Researcher: The target is ribosomal RNA large subunit methyltransferase H from Betaproteobacteria: MARLHVLAVSARLPDWAEAACADYARRMPRGYEVARIAIRNGKRLHAALPKGARLVALDERGKDFTTAQFSALLNIETAFVIGGPDGLDEGIKRQSALLLRVSSLTLPHALAQVVLMEQLYRAATLLTGHPYHRS

The starting minibinder is: YSPKAEEDAVLIRILRQLFEHFQIEDEDMLREVEQFMREERASPKLRRRLERLRRRVLARIERKRRS

A model of the two together, with the target as the first chain:
Amino acid sequence: MARLHVLAVSARLPDWAEAACADYARRMPRGYEVARIAIRNGKRLHAALPKGARLVALDERGKDFTTAQFSALLNIETAFVIGGPDGLDEGIKRQSALLLRVSSLTLPHALAQVVLMEQLYRAATLLTGHPYHRS
Amino acid sequence: YSPKAEEDAVLIRILRQLFEHFQIEDEDMLREVEQFMREERASPKLRRRLERLRRRVLARIERKRRS
Repeated sequence: MARLHVLAVSARLPDWAEAACADYARRMPRGYEVARIAIRNGKRLHAALPKGARLVALDERGKDFTTAQFSALLNIETAFVIGGPDGLDEGIKRQSALLLRVSSLTLPHALAQVVLMEQLYRAATLLTGHPYHRS
Repeated sequence: YSPKAEEDAVLIRILRQLFEHFQIEDEDMLREVEQFMREERASPKLRRRLERLRRRVLARIERKRRS
């Protein structure tokens, strides 16, 4: 059963973004499996939230985390939520345990998902001692 | 570890992986790289790394045209 969840409001990712996200998800170390869930539109997001998972919303005004701080988030079942082009509903943000910023630069929606997946992979390799995190 | 330096390194690492591993179309790759080079908030160090990547993308485009 997946310990980490990535829920993204996205009609369709470009093939390159989907390939990258799938590759990082497949490479996640044992114990840090990621379930990726594409949500057709924002109306369906609330119902898709996993019960009991700590909710982390991606937001441009969210907190910047060091690699160590980000890796510490992986200690419990956690659901990372990415909004569509219109952003996340305020209700989802209010019920989130924290708001996370993945870049100070404006990222296209597809690239933001790739960045999150790479950061999850890097954090998990740091926690398990895999050399990738040192690159 | 600086949060900003780490963030820039993440962006560059991902863009290189897209270019080298995930078969992004060269035109799309060039567009993404050039967009980030124009970002006002991009550091001079980040811009230099993006310029190196831009040159690699252009070189691959040129090789394909000669084939």

How does it sit?

Modeller: Every structure and effect on binding here comes from computation, not experiment. On the binder's first helix, K4, E6 and E7 make hydrogen bonds around target T67, S103 and S104, while V10, R13 and I14 face the target helix bearing E118. Binder L18 and I24 meet target W16, and binder F36 lies against target L105, L107 and L111.

Researcher: What does I24V do to that loop contact with target W16?

Modeller: The variant is far less likely to bind, by the model. No reliable pose emerges to explain why one methyl group matters so much.

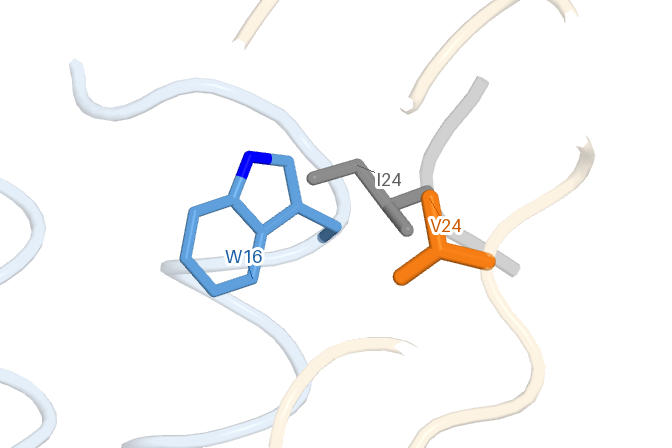
I24V beside target W16, with the old side chain gray, the new orange and the target blue. Dashes in these pictures mark polar contacts in a single prediction; some don't hold up in repeat predictions, and the text doesn't count them.

Researcher: And Q35R, in helix 2, where glutamine has no lasting target contact?

Modeller: Binding is predicted to be tighter, making this the reference for subsequent comparisons. Arginine hydrogen-bonds to the target's T106 backbone and touches its P108, probably thanks to its longer reach.

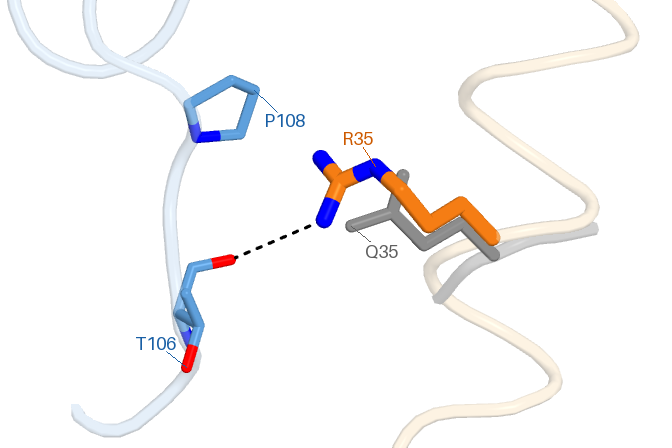
Q35R with target T106 and P108.

Researcher: Binder E7 hydrogen-bonds to target S103 and S104. What about E7Q?

Modeller: It is predicted to bind far more tightly and is kept. Glutamine hydrogen-bonds to target D64 and the backbone of R101 and S104, while binder D8 gains a bond to S104. An amide can donate hydrogen bonds, and likely avoids repulsion from D64.

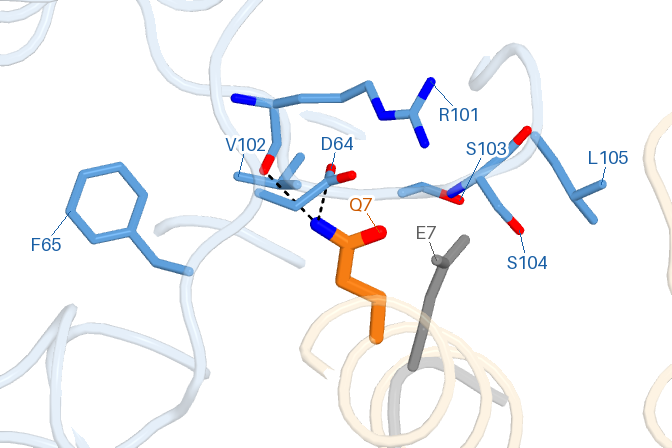
E7Q among target D64, R101, S103 and S104.

Researcher: This round pairs L11V with F22Y. The leucine touches target L105, the phenylalanine target A19, A20 and D23.

Modeller: Predicted binding is about unchanged, so the reference stands. Both positions keep those contacts, and tyrosine adds a hydrogen bond to D23, perhaps merely replacing one to water.

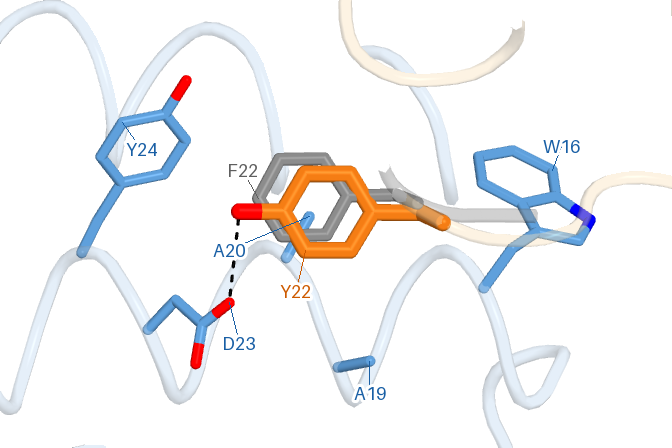
F22Y with target A19, A20 and D23.

Researcher: What about L15R with A42I? The old residues graze target L111 and L105, respectively.

Modeller: By the model, the pair is far less likely to bind, and its placement is uncertain. A charge near the target's leucines may be costly, but neither replacement is isolated.

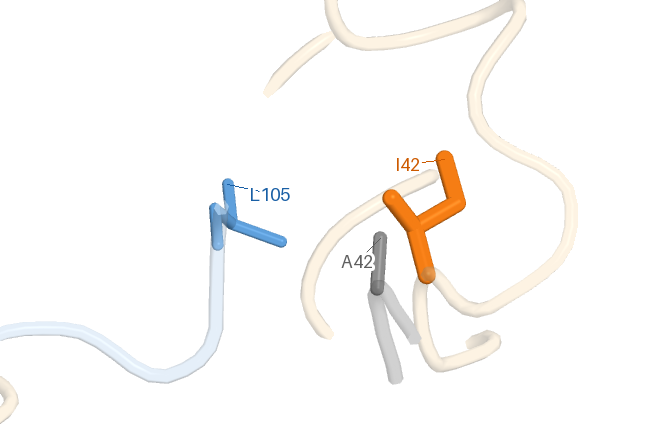
A42I near target L105, with the variant laid onto the earlier design's pose.

Researcher: Binder D8 hydrogen-bonds to target S104. How does D8E fare?

Modeller: It is predicted to bind more weakly. Glutamate finds no stable partner, and binder L11 loses target L105. The extra carbon probably puts the carboxylate out of position.

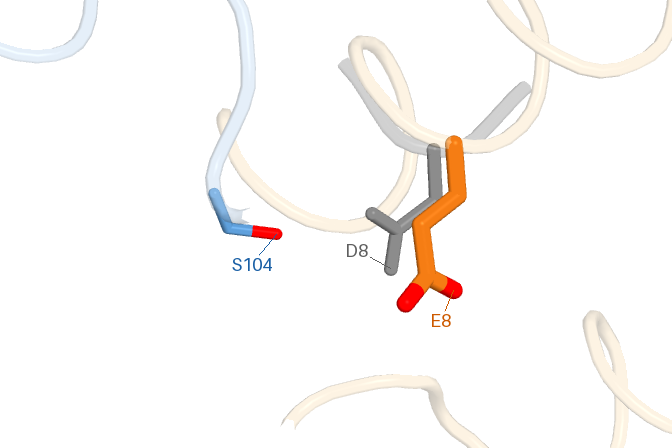
D8E beside target S104.

Researcher: What happens with I24T, at the isoleucine resting against target W16?

Modeller: Predicted binding stays about level, and isoleucine remains. Threonine still touches W16. It resembles valine in size, and the contacts don't explain why the two fare so differently.

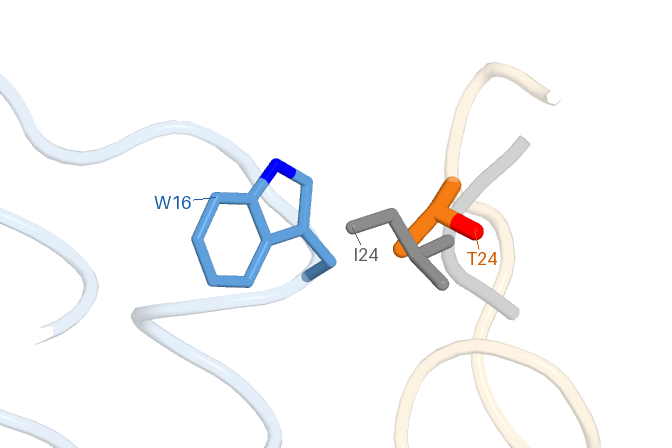
I24T beside target W16.

Researcher: Binder L18 also leans on target W16. And L18M?

Modeller: That design is less likely to bind, by the model. Methionine retains the contact, so the cause is unclear, though its flexible chain may cost more to hold still.

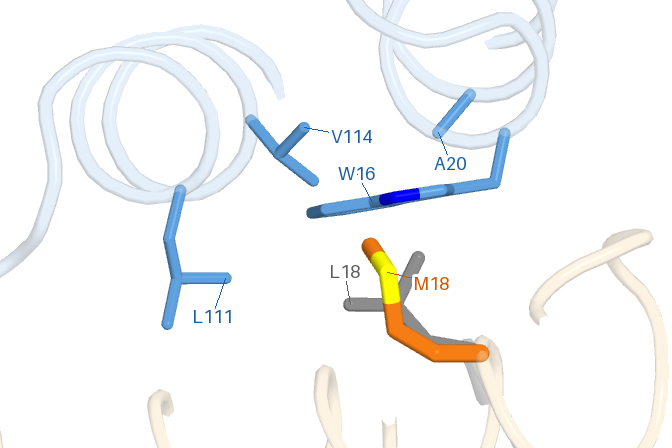
L18M with target W16, A20, L111 and V114.

Researcher: Take D8N with I14Y. The aspartate bonds to target S104, and the isoleucine sits against target V115 and E118.

Modeller: Together they make binding far less likely, by the model, with no dependable pose. Tyrosine may crowd the target helix, although D8N could also contribute.

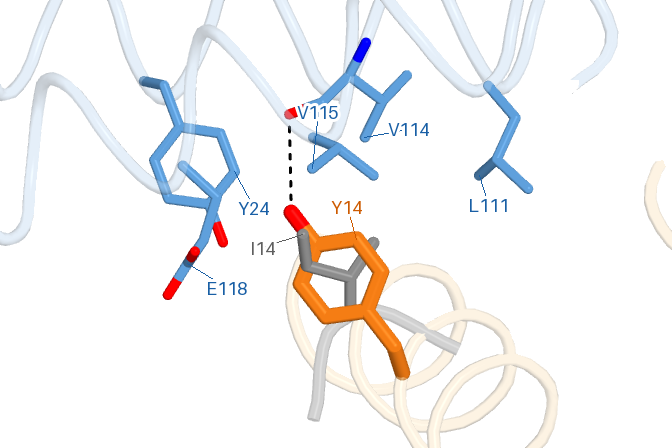
I14Y with target Y24, V114, V115 and E118.

Researcher: What of A42Y, where alanine just brushes target L105?

Modeller: The variant is predicted to bind more weakly. Tyrosine settles against L105, but binder Q7 loses its bond to the target's S104 backbone, and binder R13 its salt bridge to target E118. The ring may nudge the binder out of place.

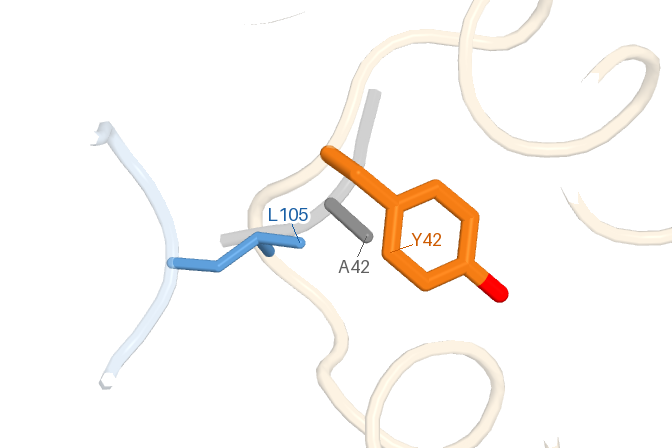
A42Y beside target L105.

Researcher: Now L18V with R41N. The leucine contacts target W16; the arginine hydrogen-bonds to target T106, near the target's positively charged R101.

Modeller: Predicted binding is much the same, and neither is adopted. Valine keeps W16, while asparagine only skims target S104 and L105. Relief from repulsion might offset the lost bond.

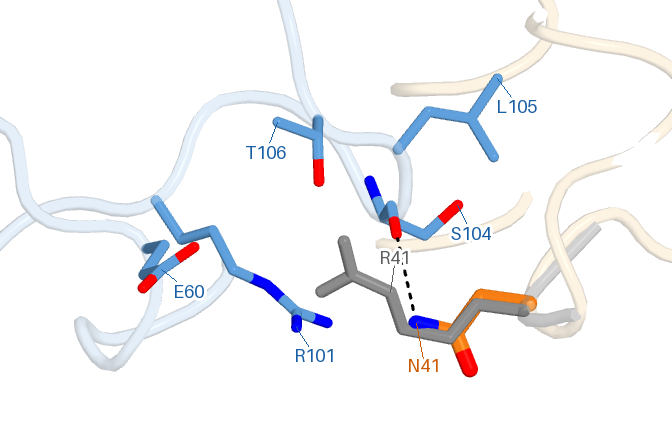
R41N with target R101, S104, L105 and T106.

Researcher: And Q7Y with R41Y? The glutamine bonds to target D64 and the R101 and S104 backbone, the arginine to target T106.

Modeller: This pair is predicted to bind far more weakly. Binder Y7 keeps D64 and R101 but trades the S104 backbone bond for one to target F65, and binder Y41 loses T106. Either replacement could be responsible.

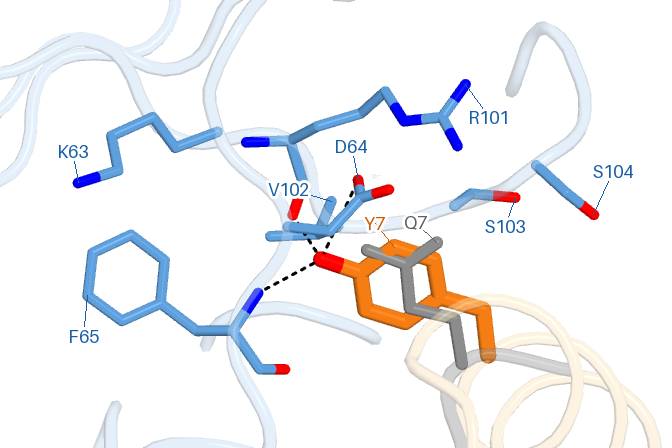
Q7Y among target D64, F65, R101 and S104.

Researcher: What does R41L do alone, replacing that partner of target T106?

Modeller: It is predicted to bind far more weakly. Leucine makes no lasting contact, binder Q7 loses its bond to target S104, and binder R13 its salt bridge. Since asparagine is tolerated alongside L18V, polarity may matter here more than charge.

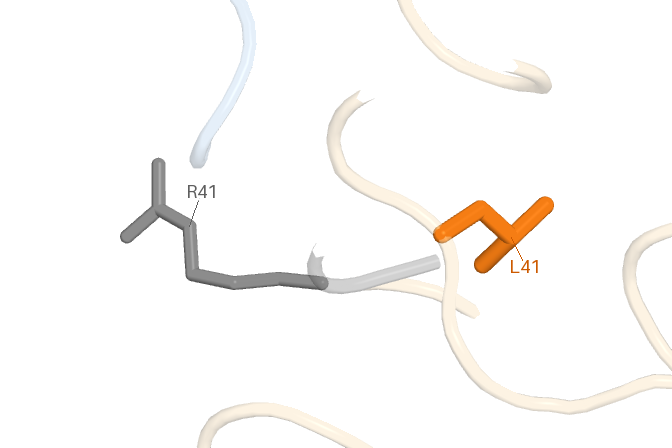
R41L, with the old binder laid onto the new pose.

Researcher: Binder V10 touches target Q119. How about V10R?

Modeller: The design is predicted to bind more tightly and becomes the reference. Arginine keeps Q119, hydrogen-bonds to target T67 and forms a salt bridge with target E118. It seems to reach polar partners that valine cannot use.

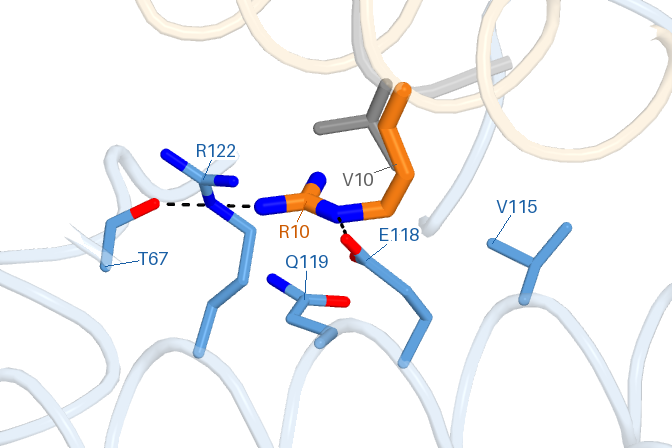
V10R with target T67, E118, Q119 and R122.

Researcher: And D28E, in helix 2, where aspartate has no consistent target partner?

Modeller: Predicted binding hardly moves, so aspartate stays. Glutamate touches and hydrogen-bonds to target W16, but ordering a flexible side chain may cancel the gain.

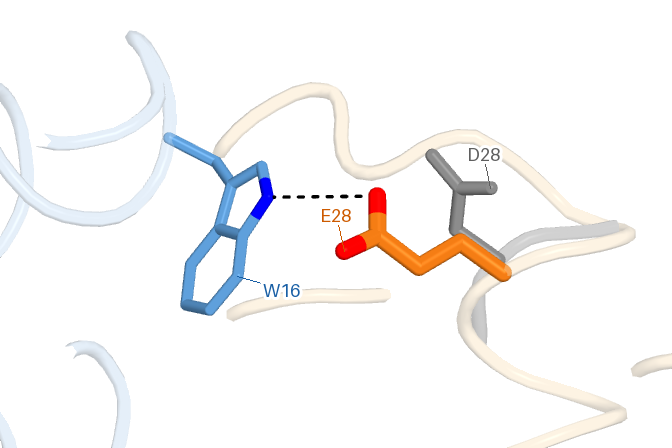
D28E beside target W16.

Researcher: Binder Q23 only grazes target W16. What does Q23K do?

Modeller: The variant is about as likely to bind, by the model, and the reference holds. Lysine also just brushes W16, suggesting a peripheral position.

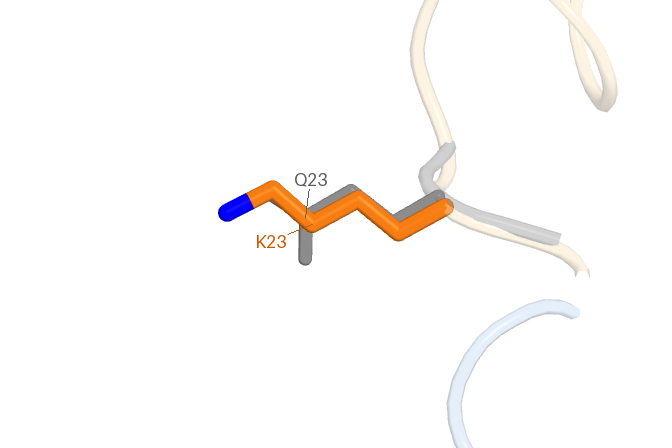
Close-up of Q23K.

Researcher: This round combines I14V and E39D. The isoleucine contacts target V114, V115 and E118; the glutamate touches target L105 and bonds to the T106 backbone.

Modeller: The pair is predicted to bind more tightly, and both are kept. Valine retains those neighbours, while aspartate keeps L105 but loses T106. Binder R41 now rests on L105, clear of target R101, and binder R10 gains target V115. Shorter side chains may improve the seating, but neither earns the credit alone.

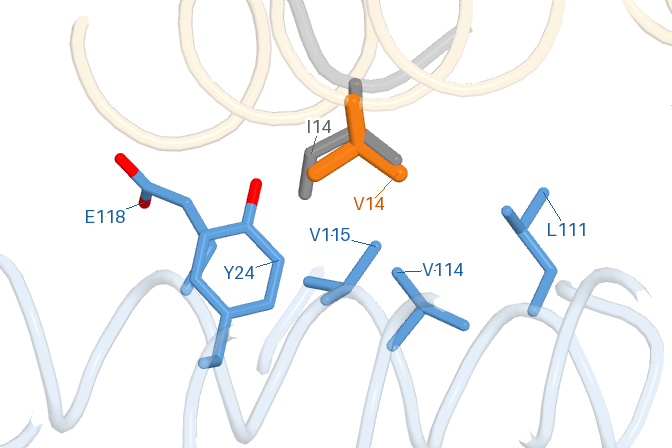
I14V with target V114, V115 and E118.

Researcher: Which design ranks highest overall?

Modeller: The one carrying E7Q, V10R, I14V, Q35R and E39D, predicted to bind far more tightly than the start: YSPKAEQDARLIRVLRQLFEHFQIEDEDMLREVERFMRDERASPKLRRRLERLRRRVLARIERKRRS

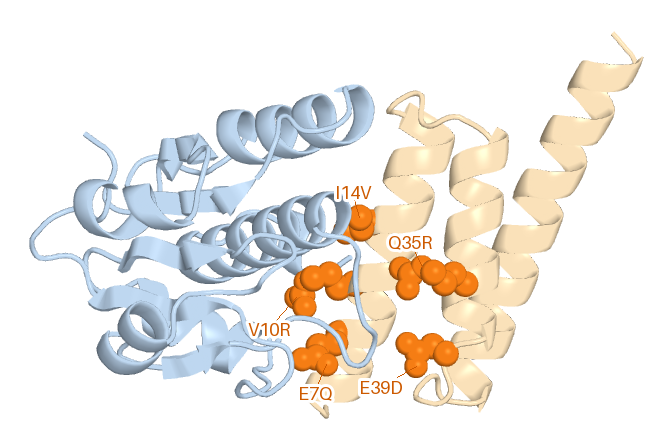
The final complex, target pale blue and binder pale orange, with side chains that differ from the start as orange spheres.

Researcher: What does this target want from a binder?

Modeller: The predictions favor well-placed polar groups on helix 1: glutamine at 7 for target D64 and nearby backbone, aspartate rather than glutamate at 8 for target S104, and arginines at 10 and 13 for target E118. They also favor arginine at binder 35, near target P108, and a polar residue at binder 41.

Hydrophobic packing completes the modelled interface, with a compact branched residue at binder 14 against target V114 and V115, binder L18 and I24 on target W16, binder F22 on target A19 and A20, and binder F36 among the target's leucines.

The predictions disfavor glutamate at binder 7, methionine at 18, valine at 24, leucine at 41 and bulk at 42. Tyrosine at 7, 14 or 41 and arginine at 15 are suspect, though only from paired replacements. An added hydrogen bond, as at binder 22 or 28, does not guarantee tighter predicted binding.